Substitutions in an antibody Fv designed against a cupin domain-containing protein

The target was a cupin domain-containing protein from Actinomycetes.

Target sequence (residues cited without a prefix): MHIVEDSDTFTADSLADYRERLRTPGLSLGTYSIPAGAVDPQQPHTEDEVYICLRGRATLRGADADLPILPGTVAFVAAGEEHRFVDVEEDLVVVVAFGPAEYTNAGLAEGARS

Starting Fv (heavy chain H: and light chain L:, each numbered sequentially): VH: EVQLQESGPSLVKPSQTLSLTCSVTGDAVPSDEWSWIRKFPGNKLEYMGYIFTDGYSIYHPSLKSRISITRDTSKNQYYLQLNSVTTEDTATYYCASGKLEVWGAGTTVTVSS VL: DIVLTQSPATLSVTPGDSVSLSCRASQSITIVLHWYQQKSHESPRLLIKYAEYLESGIPSRFSGSGSGTDFTLSINSVETEDFGMYFCQQYRNFRFTFGGGTKLEIK

All structures and effects reported here were computed, not measured, and real binding may differ.

Grafting L:Thr30Ile onto the starting Fv improved its predicted grip on the target. In CDR-L1, the threonine had only grazed Glu20, Arg23 and Tyr103, whereas isoleucine packed against Arg23 and Tyr103. A larger, nonpolar side chain probably suited the aromatic ring and the aliphatic stem of the arginine, outweighing the loss of a salt bridge between L:Arg92 and Glu102. This design became the incumbent.

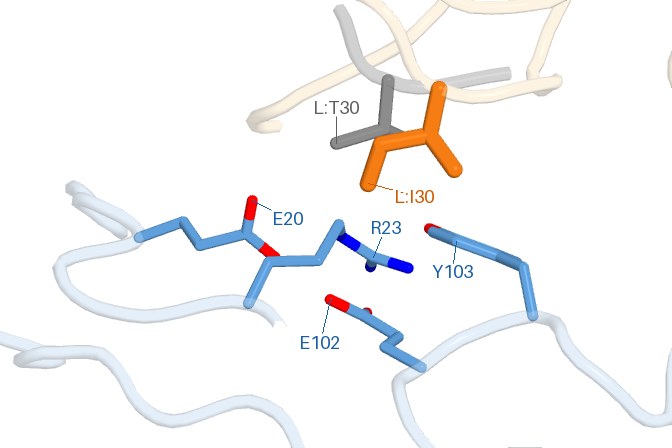
L:Thr30Ile beside Glu20, Arg23, Glu102 and Tyr103, with the old side chain in gray, the new in orange and target residues in blue. Here and below, any dashes link polar atoms that lie close in one sampled model; the description keeps to bonds found in a majority of the models.

The binder was next changed by L:Tyr50Asn, and predicted binding was impaired. The CDR-L2 tyrosine had rested against Tyr103 and Ala106, but the small, polar asparagine only brushed Ala106, suggesting that the ring had supplied useful surface. L:Asn93 also lost its hydrogen bonds to Asp17 and the Tyr18 backbone. The incumbent was retained.

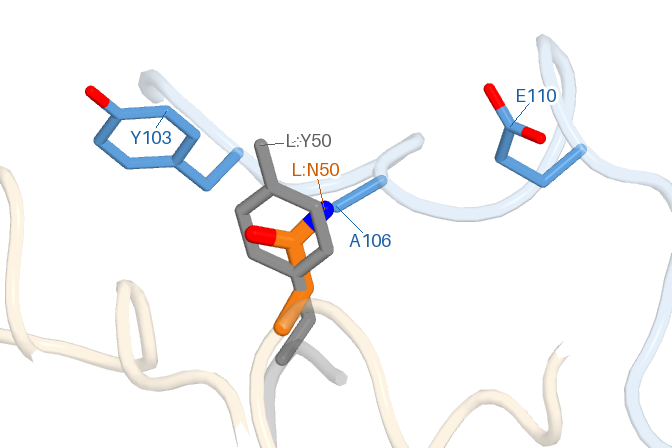
L:Tyr50Asn with target Tyr103, Ala106 and Glu110.

In the modelled complex, H:Ile58Val with L:Tyr53Phe was about affinity-neutral. The shorter valine in CDR-H2 kept Val39 and Pro41 but no longer reached Leu15. In CDR-L2, phenylalanine stayed against Gly107 and Arg113 while giving up Glu110 and Ala112. These contacts near the target's C-terminus apparently mattered little, and neither substitution was kept.

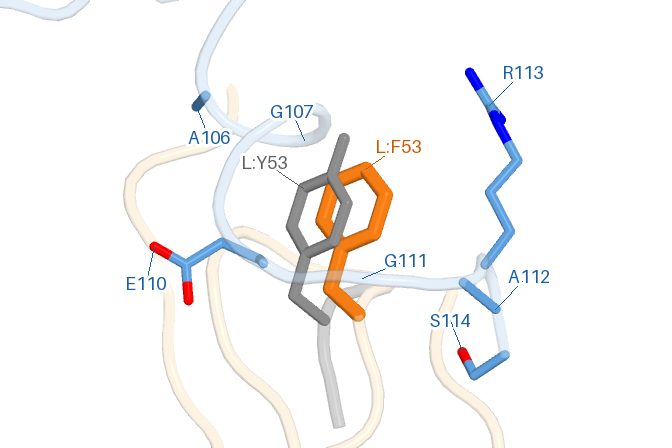
L:Tyr53Phe with target Ala106, Gly107 and Glu110 through Ser114.

With H:Glu33Arg and L:Tyr53Trp, predicted binding stayed about level. The CDR-H1 glutamate had hydrogen-bonded to Gln43; arginine lay along that residue and bonded to the backbone of Pro41 and Gln42. Tryptophan, despite its size, retained only Gly107 among the tyrosine's partners. Gains and losses may have cancelled, and the incumbent stood.

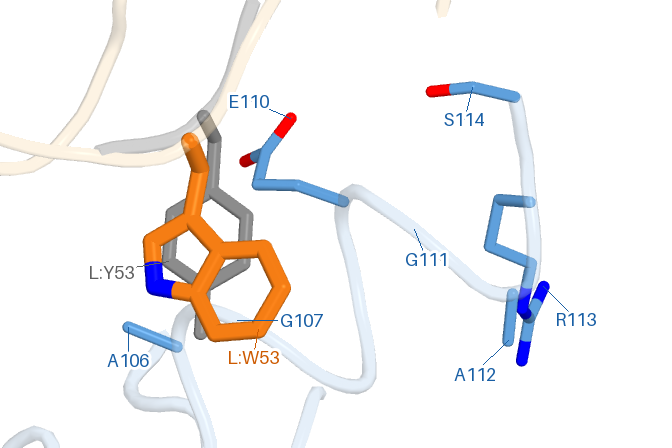
L:Tyr53Trp with target Ala106, Gly107 and Glu110 through Ser114.

Swapped into the incumbent, H:Glu33Tyr, H:Tyr56Asp and L:Tyr53Phe boosted predicted binding. H:Tyr33 preserved the hydrogen bond to Gln43 and added packing against it. H:Asp56, in CDR-H2, remained against Val39 and formed a salt bridge with Arg84, while L:Phe53 contacted only Gly107. The new heavy-chain interactions offered a plausible explanation, although no substitution was isolated. All three were carried forward.

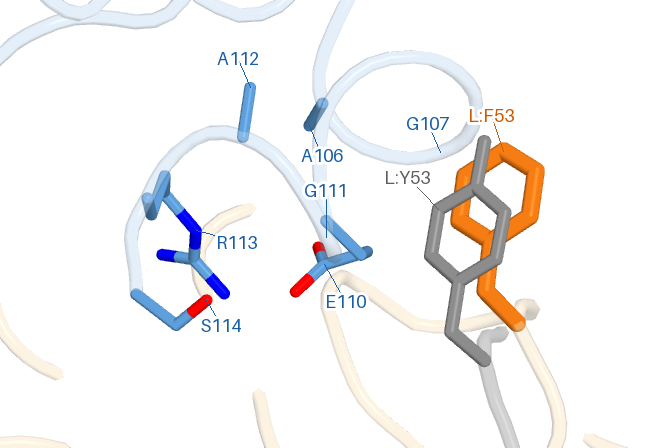
L:Tyr53Phe with target Ala106, Gly107 and Glu110 through Ser114.

Introducing L:Tyr50Phe left the predicted grip essentially unchanged. Phenylalanine covered Tyr103, Ala106 and Glu110 just as tyrosine had. Taken with the asparagine result, this implied that the position depended on the ring and had little need of the hydroxyl. The incumbent kept its tyrosine.

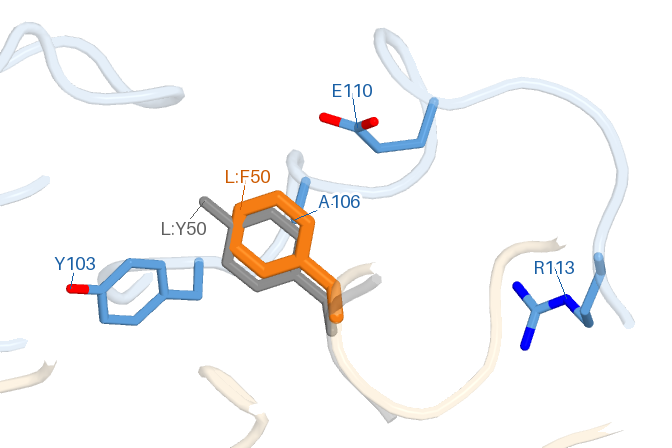
L:Tyr50Phe with target Tyr103, Ala106, Glu110 and Arg113.

The next design carried H:Asp54Met and H:Tyr59Pro in CDR-H2, with no net effect on predicted binding. Methionine gave up the aspartate's salt bridge to Arg84 and found no stable partner, and neither residue at H:59 engaged the target. H:Asp56 still paired with Arg84, which may have cushioned the loss. The pair was not adopted.

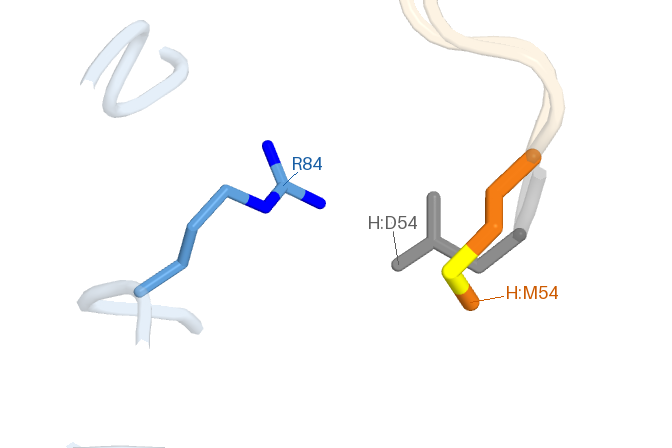
H:Asp54Met with target Arg84.

The combination of H:Tyr33Phe, L:Arg92Ser and L:Asn93Val was predicted to reduce affinity. Phenylalanine still lay against Gln43 but could not hydrogen-bond to it. In CDR-L3, serine lost the arginine's light contact with Glu20 and Tyr103, and valine traded hydrogen bonds to Asp17 and the Tyr18 backbone for packing against Tyr18. The loss of polar interactions was a likely cause, though it could not be assigned to one site. The incumbent was unchanged.

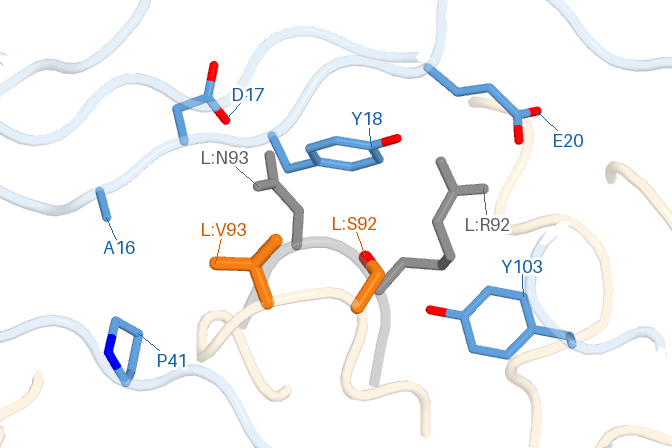
L:Asn93Val and L:Arg92Ser with target Ala16, Asp17, Tyr18, Glu20, Pro41 and Tyr103.

With L:Ile30Leu and L:Phe94Ile, predicted binding went down. Leucine preserved the contacts with Arg23 and Tyr103. The CDR-L3 phenylalanine, however, had spanned Ala16, Tyr32, Pro41 and Gln42, of which isoleucine reached only Pro41, and neighbouring L:Asn93 lost its hydrogen bonds. A broad ring may have filled this site better, although the two substitutions were not separated. Both were dropped.

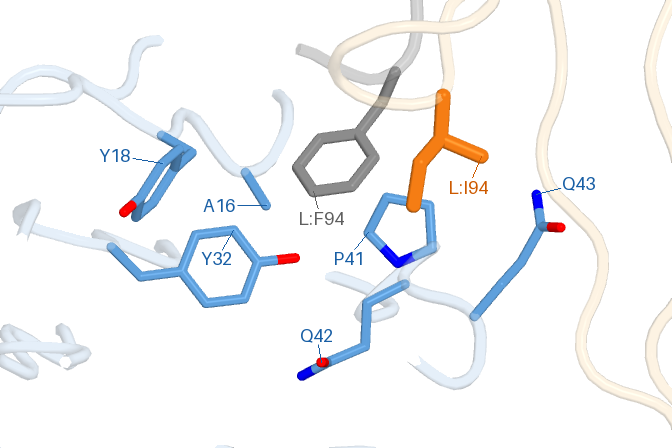
L:Phe94Ile with target Ala16, Tyr18, Tyr32, Pro41, Gln42 and Gln43.

Placed in the incumbent, H:Gly98Val and L:Tyr91Asp strengthened predicted binding. Valine brought CDR-H3 into light contact with Gln43, where glycine had offered none, while aspartate in CDR-L3 gave up the tyrosine's marginal contact with the same residue. L:Phe53 also settled against Glu110. These small changes did not clearly explain the gain. The design became the incumbent.

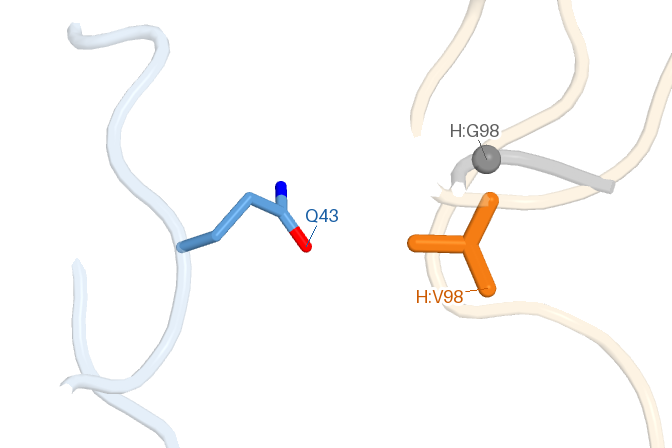
H:Gly98Val with target Gln43.

Grafting H:Ser57Ala and H:Ile58Val onto that design tightened its modelled grip. Alanine, like serine, only skimmed Val39, and valine held Pro41 while losing the isoleucine's contact with Val39. Elsewhere, L:Glu55 was no longer close to the like-charged Glu110. Relief of that repulsion may have helped, but the local contacts gave no explanation. Both substitutions were carried forward.

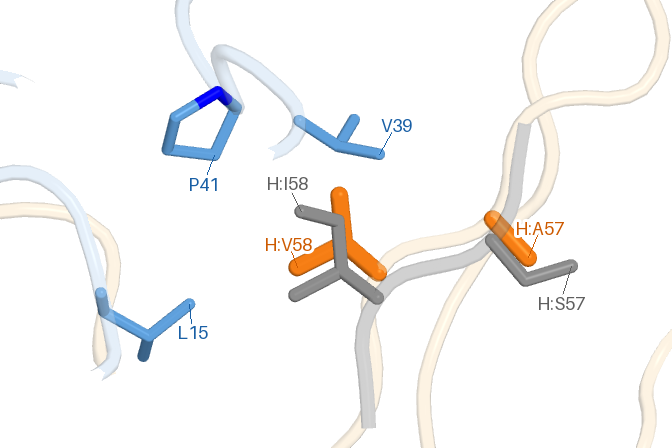
H:Ile58Val and H:Ser57Ala with target Leu15, Val39 and Pro41.

The binder then received H:Asp32Trp, H:Val58Met and H:Glu101Trp, and predicted binding was severely impaired. In CDR-H1, tryptophan replaced a salt bridge to Arg113 with packing against Pro44. Methionine moved from Pro41 to Leu15 and Val39, and the CDR-H3 tryptophan lost the glutamate's faint contact with Glu110. The pose shifted, breaking the hydrogen bond from H:Tyr50 to the Pro41 backbone and separating L:Ile30 from Arg23. The combined bulk may have unseated the Fv, and the incumbent was retained.

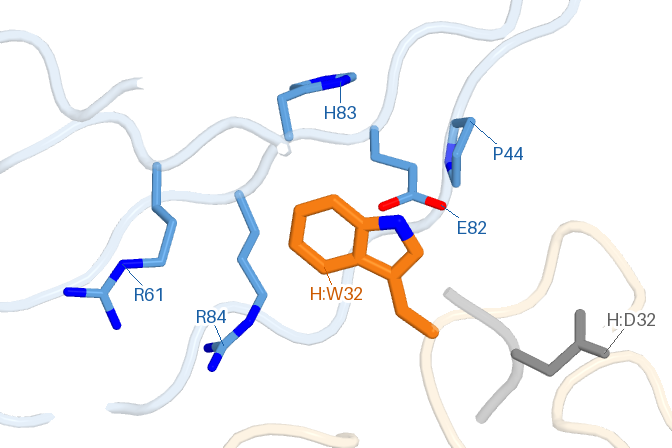
H:Asp32Trp, with the old binder laid onto the new pose, beside target Pro44, Arg61, Glu82, His83 and Arg84.

The H:Asp56Gly variant was expected to have lower affinity. Glycine removed the salt bridge to Arg84 and most of the contact with Val39, and H:Asp54 lost a salt bridge to Arg61. An acidic side chain thus appeared useful opposite these arginines, although the added flexibility of glycine could also have contributed. The aspartate was kept.

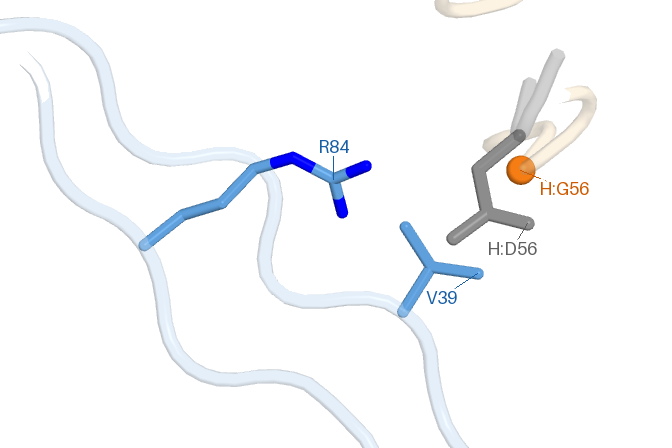
H:Asp56Gly with target Val39 and Arg84.

With H:Asp32Gln, L:Val32Ala and L:Asn93Lys, predicted binding went up. Glutamine gave up the Arg113 salt bridge and merely brushed Ser114, and alanine in CDR-L1 made lighter contact with Tyr103 than valine had. Lysine replaced the hydrogen bonds to Asp17 and the Tyr18 backbone with a salt bridge to Asp17. The pose shifted, bringing H:Tyr33 and H:Thr53 against Glu82, to which the threonine hydrogen-bonded. The gain may have come from this reseating as a whole, and all three substitutions entered the incumbent.

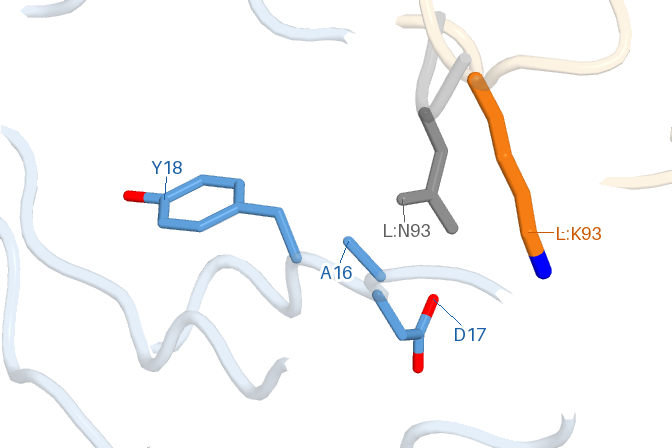
L:Asn93Lys with target Ala16, Asp17 and Tyr18.

Swapped into this incumbent, L:Ala32Ile sharply weakened predicted binding. Isoleucine pressed more fully against Tyr103, but L:Arg92 lost its hydrogen bond to that residue and L:Phe53 left Ala106. Valine had been accommodated in the earlier pose, so the shifted pose perhaps left too little room for a large, branched side chain. Alanine was retained.

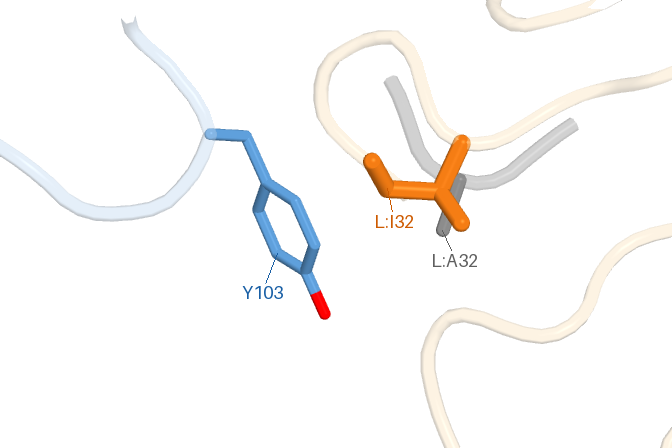
L:Ala32Ile with target Tyr103.

Adding H:Phe52Asn and H:Thr53Ile to CDR-H2 greatly loosened the predicted grip. Asparagine kept only a trace of the phenylalanine's packing against Val39 and Arg84. Isoleucine lay against Glu82 and Arg84 but lacked the hydroxyl that had bonded to Glu82, and H:Asp56 lost its salt bridge to Arg84. The ring and the hydroxyl may both have helped seat the loop. Neither substitution was kept.

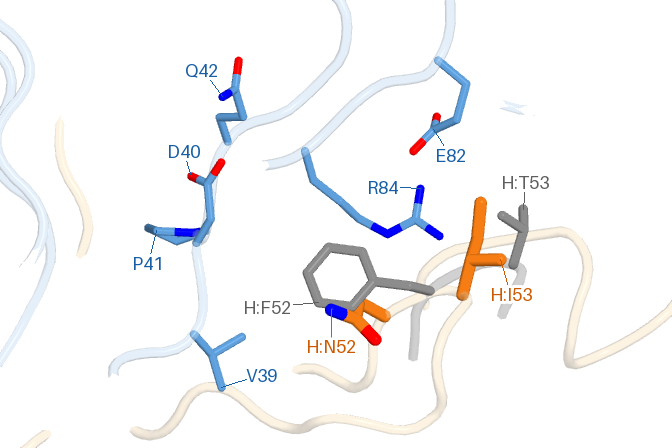
H:Phe52Asn and H:Thr53Ile with target Val39, Asp40, Pro41, Gln42, Glu82 and Arg84.

The binder was changed by H:Asp56Glu, with no appreciable effect on predicted binding. Glutamate maintained the Arg84 salt bridge and also reached Val39. Alongside the tyrosine and glycine variants, this suggested that negative charge mattered more here than exact length. The incumbent remained in place.

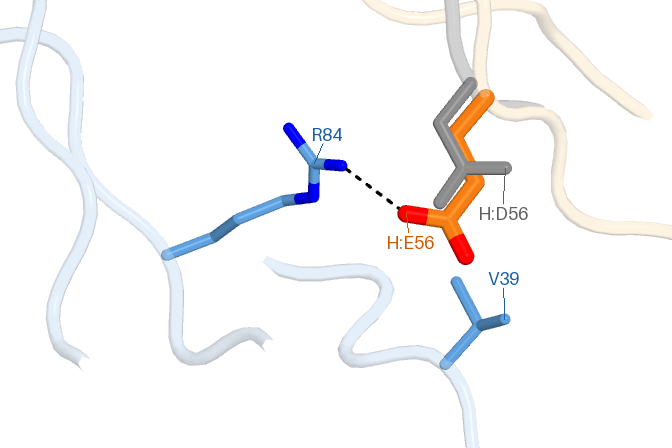
H:Asp56Glu with target Val39 and Arg84.

In the modelled complex, H:Lys99Asp with L:Ile31Tyr reduced affinity. The charge reversal in CDR-H3 removed a glancing contact with Gln43, while tyrosine in CDR-L1 lay against Tyr103 as isoleucine had. The contacts did little to explain the decline, although added negative charge could have been unfavourable near a target rich in acidic residues. The pair was not adopted.

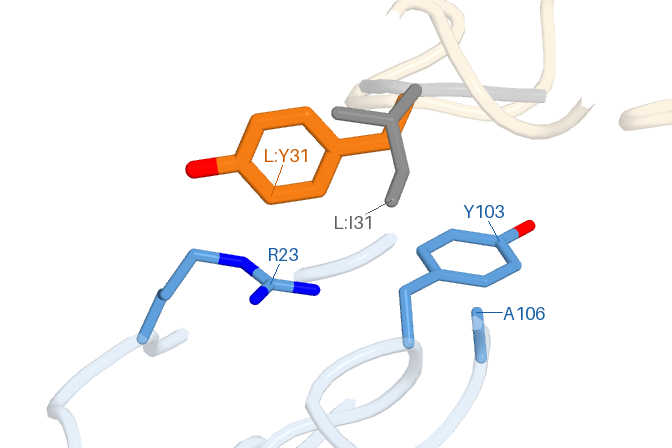
L:Ile31Tyr with target Arg23, Tyr103 and Ala106.

The best design overall was therefore the one completed by H:Asp32Gln, L:Val32Ala and L:Asn93Lys. It also carried H:Glu33Tyr, H:Tyr56Asp, H:Ser57Ala, H:Ile58Val, H:Gly98Val, L:Thr30Ile, L:Tyr53Phe and L:Tyr91Asp. It was predicted to bind far better than the starting Fv, and its interface was modelled with confidence.

Final sequence: VH: EVQLQESGPSLVKPSQTLSLTCSVTGDAVPSQYWSWIRKFPGNKLEYMGYIFTDGDAVYHPSLKSRISITRDTSKNQYYLQLNSVTTEDTATYYCASVKLEVWGAGTTVTVSS VL: DIVLTQSPATLSVTPGDSVSLSCRASQSIIIALHWYQQKSHESPRLLIKYAEFLESGIPSRFSGSGSGTDFTLSINSVETEDFGMYFCQQDRKFRFTFGGGTKLEIK

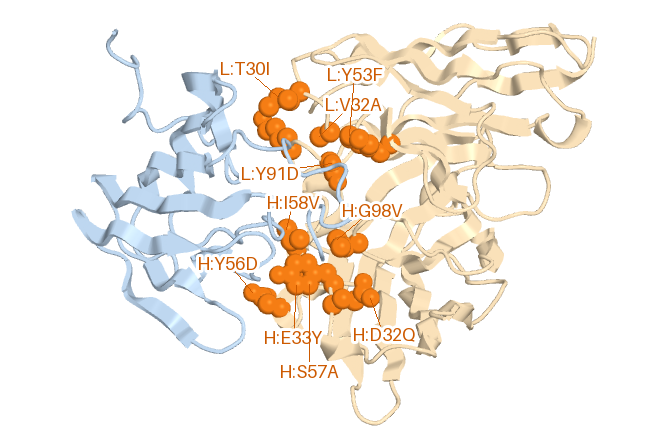
The final complex, with the target in pale blue, the binder in pale orange and side chains that differ from the start as orange spheres.

On the heavy chain, the predictions favoured an acidic residue at H:56 facing Arg84, supported by a seemingly more dispensable H:Asp54 near Arg61 and Arg84. The best design also placed a ring at H:52 against Val39 and Arg84, hydroxyl-bearing side chains at H:33 and H:53 against Glu82, and valine at H:58 against Val39 and Pro41, with H:Tyr50 bonded to the Pro41 backbone. On the light chain, the predictions favoured surrounding Tyr103 with aliphatic residues at L:30 and L:31, tyrosine or phenylalanine at L:50, and a small residue at L:32 in the final pose. CDR-L3 fared best with L:Arg92 bonded to Glu102 and Tyr103, L:Lys93 paired with Asp17, and L:Phe94 against Leu15 and Pro41.

The clearest changes to avoid, each tested alone, were isoleucine at L:32, asparagine at L:50 and glycine at H:56. Combined substitutions also argued, less specifically, against removing the rings at H:52 and L:94, stripping polar groups that faced Asp17, Gln43 or Glu82, and adding several bulky residues at once. Overall, the predictions favoured matched charges and well-fitted nonpolar side chains over extra contact for its own sake.